Antibody mutants against a Photobacterium metal-binding protein

A cysteine, followed along its loop by lysine, leucine and another lysine, marks this site on a metal-binding protein from Photobacterium. Helices and strands complete the surface facing the binder, an antibody Fv.

Target: MNTFHAHDILNLLIESDTPYTLATLKTEVVDKFGADATFYTCKLKDLSIEQLLQFFVEKNKVTINDDIVTANIANMCHH

Starting design: VH: QVQLVQSGAEVKKPGASVKVSCKASGYTSTYHVISWVRQAPGQGLEWMGWIFDLFDQISYNQKLQGRVTMTTDTSTSTAYMELRSLRSDDTAVYYCARDDLLLDEPLIYWGQGTLVTVSS VL: DIVMTQSPDSLAVSLGERATINCKSSQSLLYRYGNKYLLTWYQQKPGQPPKLLIYWASSRASGVPDRFSGSGSGTDFTLTISSLQAEDVAVYYCQSTYGFRDTFGQGTKLEIK

Co-folded model of the target and the binder:
Amino acid sequence: MNTFHAHDILNLLIESDTPYTLATLKTEVVDKFGADATFYTCKLKDLSIEQLLQFFVEKNKVTINDDIVTANIANMCHH
Amino acid sequence: QVQLVQSGAEVKKPGASVKVSCKASGYTSTYHVISWVRQAPGQGLEWMGWIFDLFDQISYNQKLQGRVTMTTDTSTSTAYMELRSLRSDDTAVYYCARDDLLLDEPLIYWGQGTLVTVSS
Amino acid sequence: DIVMTQSPDSLAVSLGERATINCKSSQSLLYRYGNKYLLTWYQQKPGQPPKLLIYWASSRASGVPDRFSGSGSGTDFTLTISSLQAEDVAVYYCQSTYGFRDTFGQGTKLEIK
């Protein structure tokens, strides 16, 4: 039902004035997208926020250091 | 560089099953999709399905649904495709392909193909 | 399911001339994020697996010569080889990846005239 593109999470991270922890990011995702929100890419569907973050870390789109979640801006300029 | 090596050619009778393996070597990651594509002699490519086992996602070609099962074994970096209830028109070269999923951009490696011949 | 139809089924083109292969999908392949089309082109030479040429309708894969280009939008797509070379003799396939399914066109055989 409420499914959003994975890039919406990257945009949330880029546009924030304050750093997110894992906890504050998950709270913000619930507030903006809903508790049951899922995420999709061009190949994958029905990802939870946890699965999406795991995917982003592996693909170097996001870094998590000391619980701080940061978008890797250099990896987003591949257009 | 990733290389995909598939199991050898097989000859089967109608009604049997075949299980083709696809082993990755070189740099490997668990964050990839394995696709299976077949090609009957003199014919075009037919997509069979793909699997992303880490998140339990699978998509099968509806034409083959019920007869095909795709699995992976992460400990050996090997993917498997099993096709059951074989018919003569299942004679084809079976390819695996690996997509390393750069979010929205494909990075695809192909196996060498496995000939499966189904004859009585 | 999406049906992918290529034209022509085969063509012969002289060395150095332009080759054009068309692909039509039964529905739009627009991927709403980023206005990309989920249309891929493959090259396959005899006895070999397919090779990725073009993704997102117009983006060349790494290592693909710039004489290969893709264009189109919506349901109508074109692969162009601007100056045909002998090593370009192959069968070319379009593929939709829309809707988490990877449907191929029937293929187009390209030969030297």
């Amino acid at each position: 039902m409420n499914t959003f593109h994975a890039h919406d999470i990257l945009n949330l991270l880029i546009e924030s004035d304050t750093p997110y922890t894992l906890a504050t990011l998950k709270t913000e995702v619930v507030d903006k997208f809903g508790a049951d929100a899922t995420f999709y890419t061009c190949k994958l569907k029905d990802l939870s926020i946890e699965q999406l973050l795991q995917f982003f870390v592996e693909k170097n789109k996001v870094t998590i250091n000391d619980d701080i979640v940061t978008a890797n801006i250099a990896n987003m300029c591949h257009h | 560089q990733v290389q995909l090596v598939q199991s050898g050619a097989e000859v089967k009778k109608p009604g049997a099953s075949v299980k083709v393996s696809c082993k990755a070597s070189g740099y490997t990651s668990t964050y990839h999709v394995i696709s299976w594509v077949r090609q009957a002699p003199g014919q075009g490519l037919e997509w069979m399905g793909w699997i992303f086992d880490l998140f339990d996602q699978i998509s099968y070609n509806q034409k083959l649904q019920g007869r095909v099962t795709m699995t992976t074994d992460t400990s050996t970096s090997t993917a498997y495709m099993e096709l059951r209830s074989l018919r003569s028109d299942d004679t084809a070269v079976y390819y695996c392909a690996r997509d390393d999923l750069l979010l929205d951009e494909p990075l695809i490696y192909w196996g060498q193909g496995t000939l499966v011949t189904v004859s009585s | 399911d999406i049906v992918m139809t290529q034209s022509p089924d085969s063509l012969a083109v002289s060395l150095g001339e332009r080759a054009t292969i068309n692909c039509k999908s039964s529905q739009s392949l627009l991927y709403r994020y980023g206005n990309k089309y989920l249309l891929t082109w493959y090259q396959q030479k005899p006895g070999q697996p397919p090779k990725l040429l073009i993704y997102w309708a117009s983006s060349r894969a790494s290592g693909v010569p710039d004489r290969f280009s893709g264009s189109g939008s919506g349901t109508d797509f074109t692969l162009t080889i601007s100056s045909l070379q002998a090593e370009d003799v192959a069968v070319y396939y379009c593929q939709s990846t829309y809707g988490f399914r990877d449907t191929f066109g029937q293929g187009t055989k390209l030969e030297i005239k």

None of these binders has been made or assayed, so all structures and binding effects are predictions. Numbering is sequential along each chain, and residues without a VH or VL label belong to the target. Each mutant is built on and compared with the reference, the best design so far.

1. VH Tyr31 touches Gln54, Phe55, Glu58 and Lys59; VH Phe55 lies against Leu47, Gln51, Gln54 and Phe55; VH Leu103 meets Lys61. What follows from VH Tyr31 to Arg, VH Phe55 to Tyr and VH Leu103 to Tyr? Predicted binding is reduced. The mutant cannot be placed reliably on the target, leaving the cause unclear.

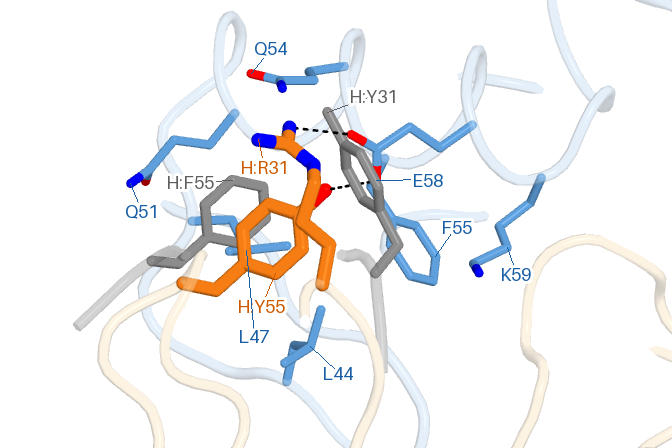
VH Phe55 to Tyr and VH Tyr31 to Arg near Gln54, Phe55 and Glu58, with old side chains gray, new ones orange and target residues blue. Dashes in these pictures mark polar contacts in a single prediction; the text goes by what most predictions agree on, which may be fewer bonds.

2. VL Tyr31 contacts His5, Thr41 and Cys42, VL Gly34 has no lasting partner, and VL Phe100 covers Cys42 through Lys45. How do VL Tyr31 to Asp, VL Gly34 to Asp and VL Phe100 to His fare? Predicted affinity is higher, and this mutant becomes the reference. The binder shifts, with VL Asp31 against Cys42 and VL Asp34 only grazing the target. VL His100 packs against Tyr40 and Lys43 through Lys45, and hydrogen-bonds to the backbone of Thr41 and Leu44. A polar ring plausibly suits this loop, though the mutations share the credit.

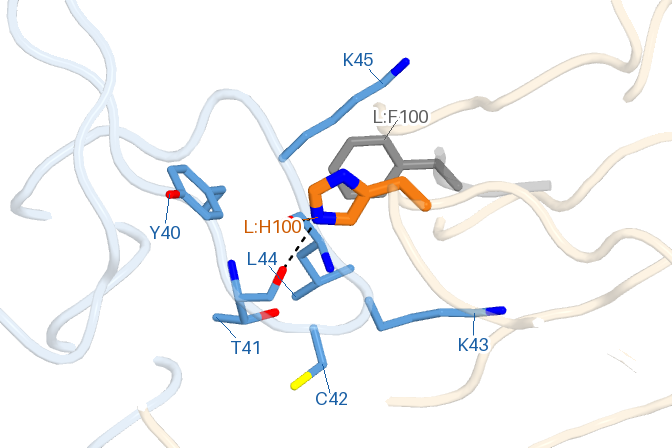
VL Phe100 to His beside Tyr40 through Lys45.

3. VL Asn35 lacks a regular contact, while VL His100 grips the cysteine loop. What about VL Asn35 to Trp with VL His100 to Glu? Predicted binding is reduced. The tryptophan reaches Cys77 and His79 and the glutamate forms a salt bridge with Lys45, but these may not repay the histidine's lost backbone bonds and broader packing.

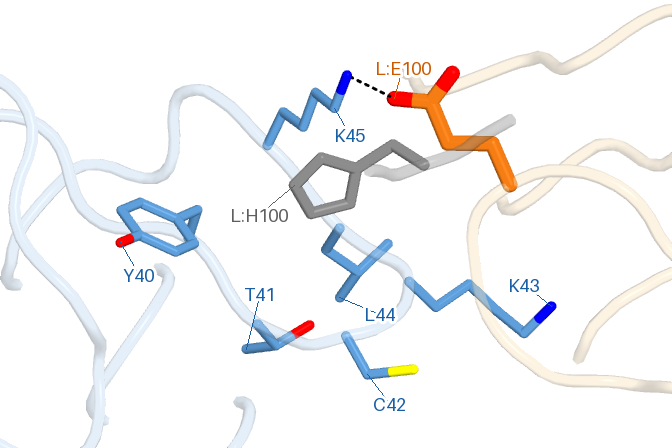
VL His100 to Glu beside Tyr40 through Lys45.

4. VH Phe55 rests on Leu47, Gln51 and Gln54; VH Leu101 on Lys43, Leu44 and Phe55; VL Tyr33 on His5 and His7. What comes of VH Phe55 to Trp, VH Leu101 to Phe and VL Tyr33 to Gln? The mutant has lower predicted affinity. The tryptophan adds Leu44 and Phe55, but VH Phe101 loses Lys43, VL Gln33 loses His7, and VL His100 loses its backbone bonds. Larger rings may unsettle the fit.

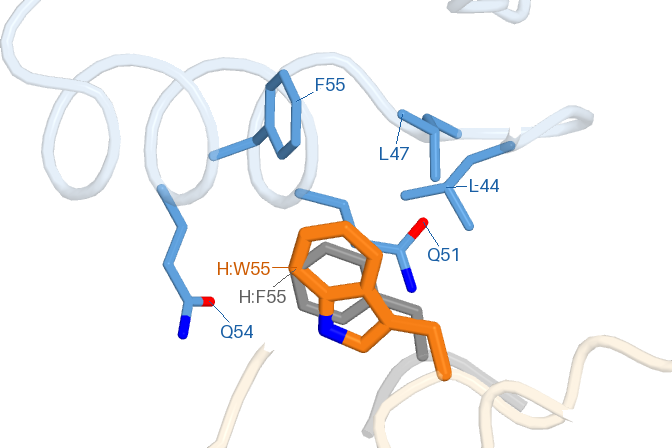
VH Phe55 to Trp among Leu44, Leu47, Gln51, Gln54 and Phe55.

5. VL Tyr33 packs against His5 and His7. What does VL Tyr33 to Ala do alone? It lowers predicted affinity. Alanine keeps only His7, and VL His100 loses Tyr40 and its bond to Leu44, suggesting that the tyrosine ring also steadies neighboring contacts.

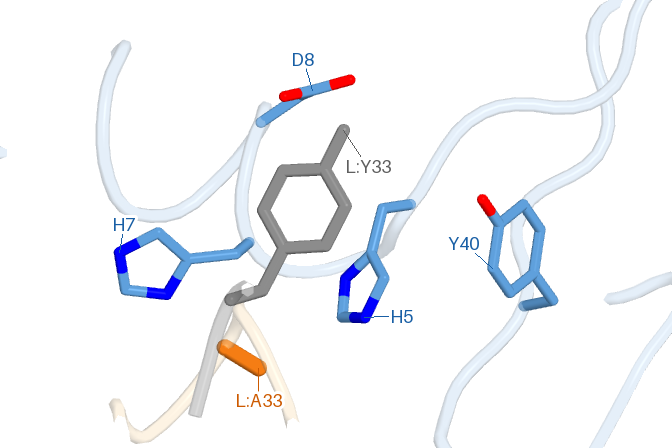
VL Tyr33 to Ala near His5, His7, Asp8 and Tyr40.

6. VH Phe55 contacts Leu47, Gln51 and Gln54, VL Asn35 is free, and VL Leu38 touches Cys42. How does the design respond to VH Phe55 to Gln, VL Asn35 to Leu and VL Leu38 to Trp? Predicted binding is greatly reduced, and no dependable complex emerges. Lost aromatic packing or crowding at Cys42 could contribute, but neither is demonstrated.

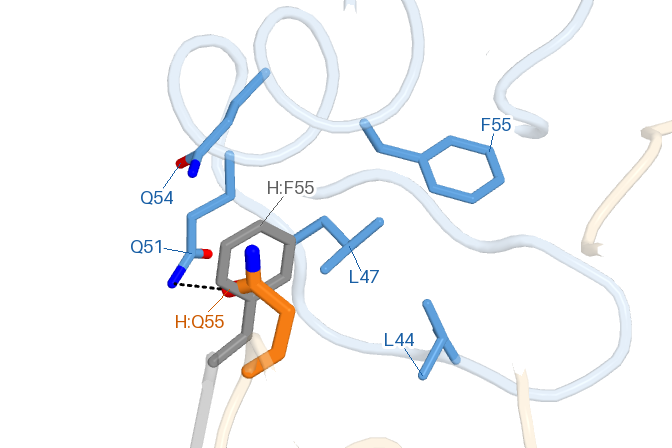
VH Phe55 to Gln near Leu44, Leu47, Gln51, Gln54 and Phe55.

7. VH Leu54 just brushes Gln54. What is the effect of VH Leu54 to Phe? Predicted affinity is lower. The ring still only skims Gln54, while VH Tyr31 and VH Phe55 lose contact with that residue. The added bulk seems to disturb its neighbors.

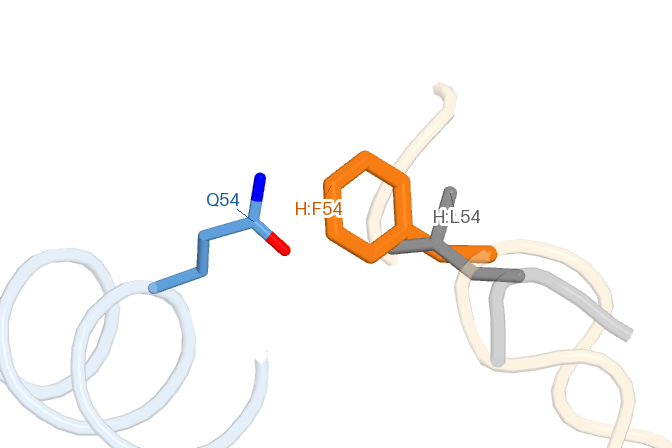
VH Leu54 to Phe beside Gln54.

8. VH Leu101 spans Lys43, Leu44 and Phe55, VL Thr97 grazes Cys42, and VL Asp102 forms a salt bridge with Lys43. What happens with VH Leu101 to Ala, VL Thr97 to Asp and VL Asp102 to Asn? Predicted binding is reduced. The backbone of VL Asp97 bonds to Lys43, but alanine gives up the hydrophobic packing and neutral asparagine cannot keep the salt bridge. Either loss could matter.

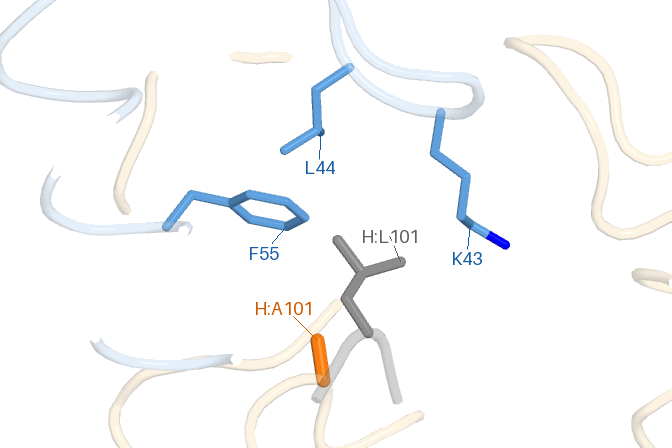
VH Leu101 to Ala near Lys43, Leu44 and Phe55.

9. VH Gln57 packs against Lys45 and hydrogen-bonds to its backbone. Where does VH Gln57 to Asn lead? Predicted binding is greatly improved, and the mutation enters the reference. Asparagine keeps both interactions and adds packing against Leu44. The shorter, less flexible amide probably fits the loop more snugly.

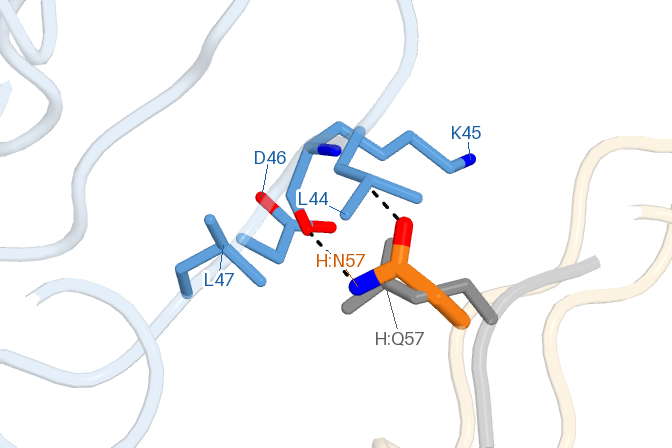
VH Gln57 to Asn beside Leu44 through Leu47.

10. VH Leu102 leans on Glu58. How does VH Leu102 to Trp compare? Predicted affinity is much lower. Tryptophan leaves Glu58 and hardly reaches Lys59, while VH Leu101 loses Phe55. The large ring probably fits poorly against this helix.

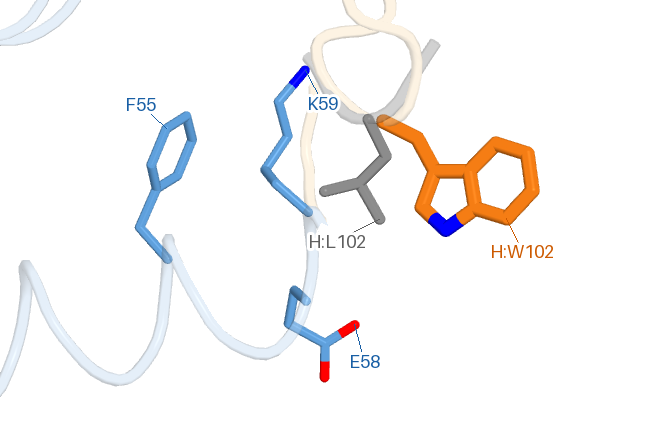
VH Leu102 to Trp near Phe55, Glu58 and Lys59.

11. VH Phe52 and VH Leu101 both cover Leu44, the latter also touching Lys43 and Phe55. What results from VH Phe52 to Trp with VH Leu101 to Ser? Predicted binding is sharply reduced. With the binder's placement uncertain, one can only suspect that a bulkier ring and a small polar residue spoil the hydrophobic fit.

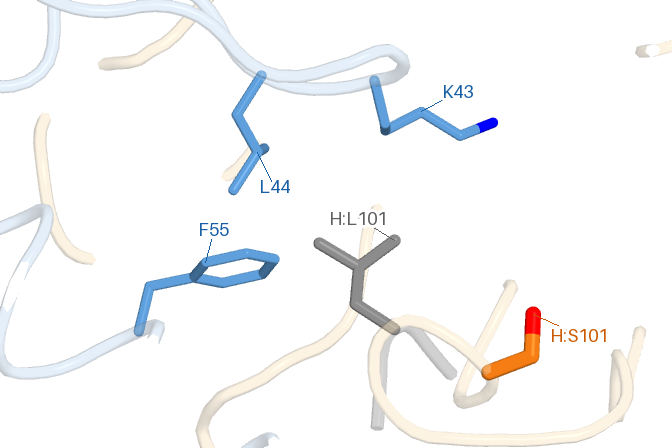
VH Leu101 to Ser near Lys43, Leu44 and Phe55.

12. VH Tyr31 hydrogen-bonds to Gln54 and packs against Phe55 and Glu58, while VH Asp99 has no stable contact. What about VH Tyr31 to Trp plus VH Asp99 to Glu? Predicted binding is improved, and both mutations join the reference. Tryptophan trades the hydrogen bond for packing across all three residues, glutamate just reaches Lys43, and VH Leu102 gains Lys59. Broader helix coverage or charge attraction could be responsible.

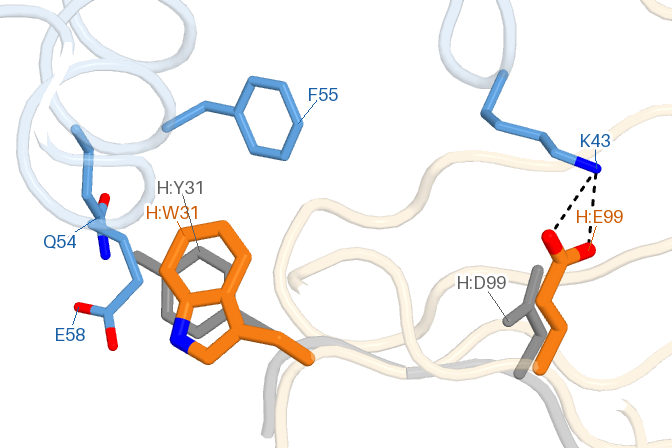
VH Tyr31 to Trp and VH Asp99 to Glu with Lys43, Gln54, Phe55 and Glu58.

13. VH Ser59 lightly touches Lys45. What does VH Ser59 to Thr bring? Lower predicted affinity results. Threonine packs against Lys45, but VH Trp50 loses Leu44 and Lys45, and VH Asn57 loses Leu44. The extra methyl group may hold these neighbors off the loop.

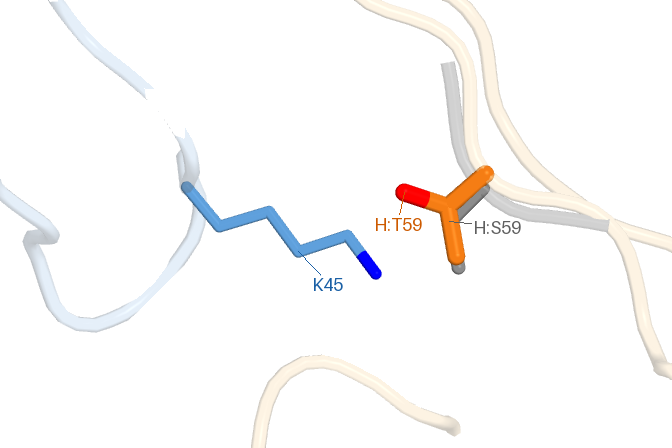
VH Ser59 to Thr beside Lys45.

14. VH Leu101 contacts Lys43, Leu44 and Phe55, and VH Leu102 contacts Glu58 and Lys59. How do VH Leu101 to Lys and VH Leu102 to Val perform? The predicted affinity is far lower. Valine keeps only Glu58, and the new lysine merely skims Lys43, Phe55 and Lys59. Positive charge likely suits this lysine-flanked hydrophobic patch poorly, though the mutations are not separated.

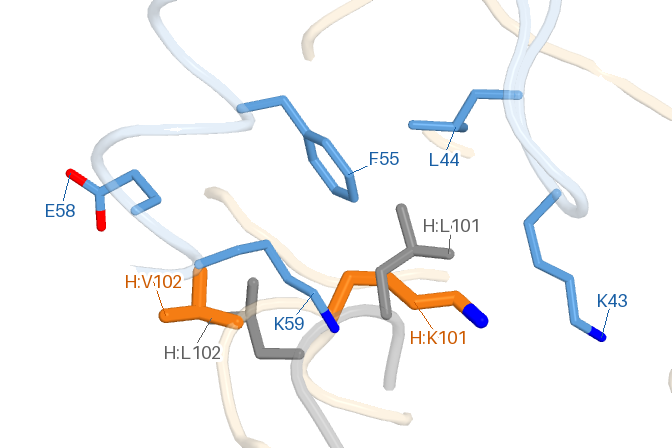
VH Leu101 to Lys and VH Leu102 to Val near Lys43, Leu44, Phe55, Glu58 and Lys59.

15. VL Ser59 makes no lasting target contact. What follows from VL Ser59 to Thr? Predicted binding is essentially unchanged, so the reference stays. Threonine also remains clear of the target, which probably explains the result, although a salt bridge appears between VH Asp104 and Lys59.

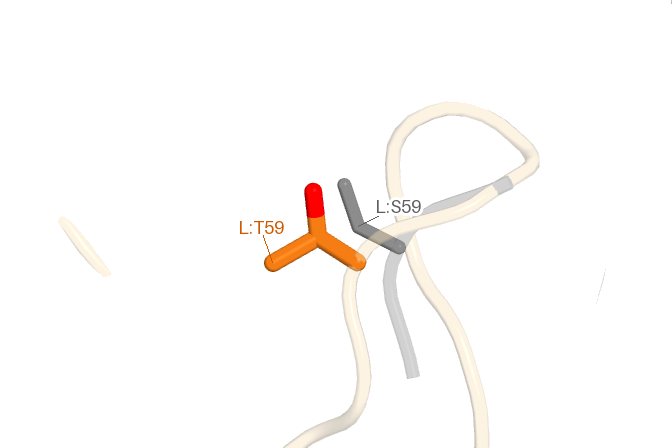
VL Ser59 to Thr, with no target residue close enough to draw.

The best design is mutant 12, with much higher predicted affinity than the start. It carries VH Trp31, Asn57 and Glu99, and VL Asp31, Asp34 and His100.

Final design: VH: QVQLVQSGAEVKKPGASVKVSCKASGYTSTWHVISWVRQAPGQGLEWMGWIFDLFDNISYNQKLQGRVTMTTDTSTSTAYMELRSLRSDDTAVYYCAREDLLLDEPLIYWGQGTLVTVSS VL: DIVMTQSPDSLAVSLGERATINCKSSQSLLDRYDNKYLLTWYQQKPGQPPKLLIYWASSRASGVPDRFSGSGSGTDFTLTISSLQAEDVAVYYCQSTYGHRDTFGQGTKLEIK

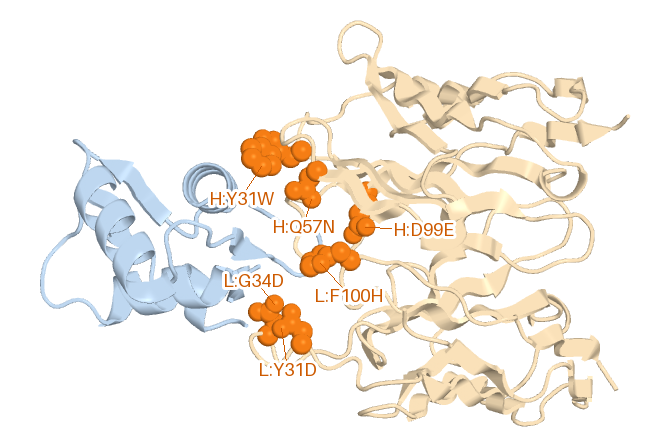
The final complex, with the target pale blue, the binder pale orange and side chains that differ from the start as orange spheres.

Along Tyr40 through Lys45, the predictions favor compact polar side chains that both pack and bond to the backbone: VH Asn57 most clearly, and VL His100 as part of a combined change. Around Leu44 and the neighboring helix they favor hydrophobic cover, from aromatics at VH positions 31, 50, 52 and 55 and leucines at VH 101 and 102. Near His5, they favor keeping the ring of VL Tyr33.

The predictions disfavor added bulk at VH 54, 59 and 102. Every replacement of VH Phe55 or VH Leu101 also accompanies lower predicted affinity, though always alongside other mutations. A new contact appears worthwhile only when the surrounding packing and backbone bonds largely survive.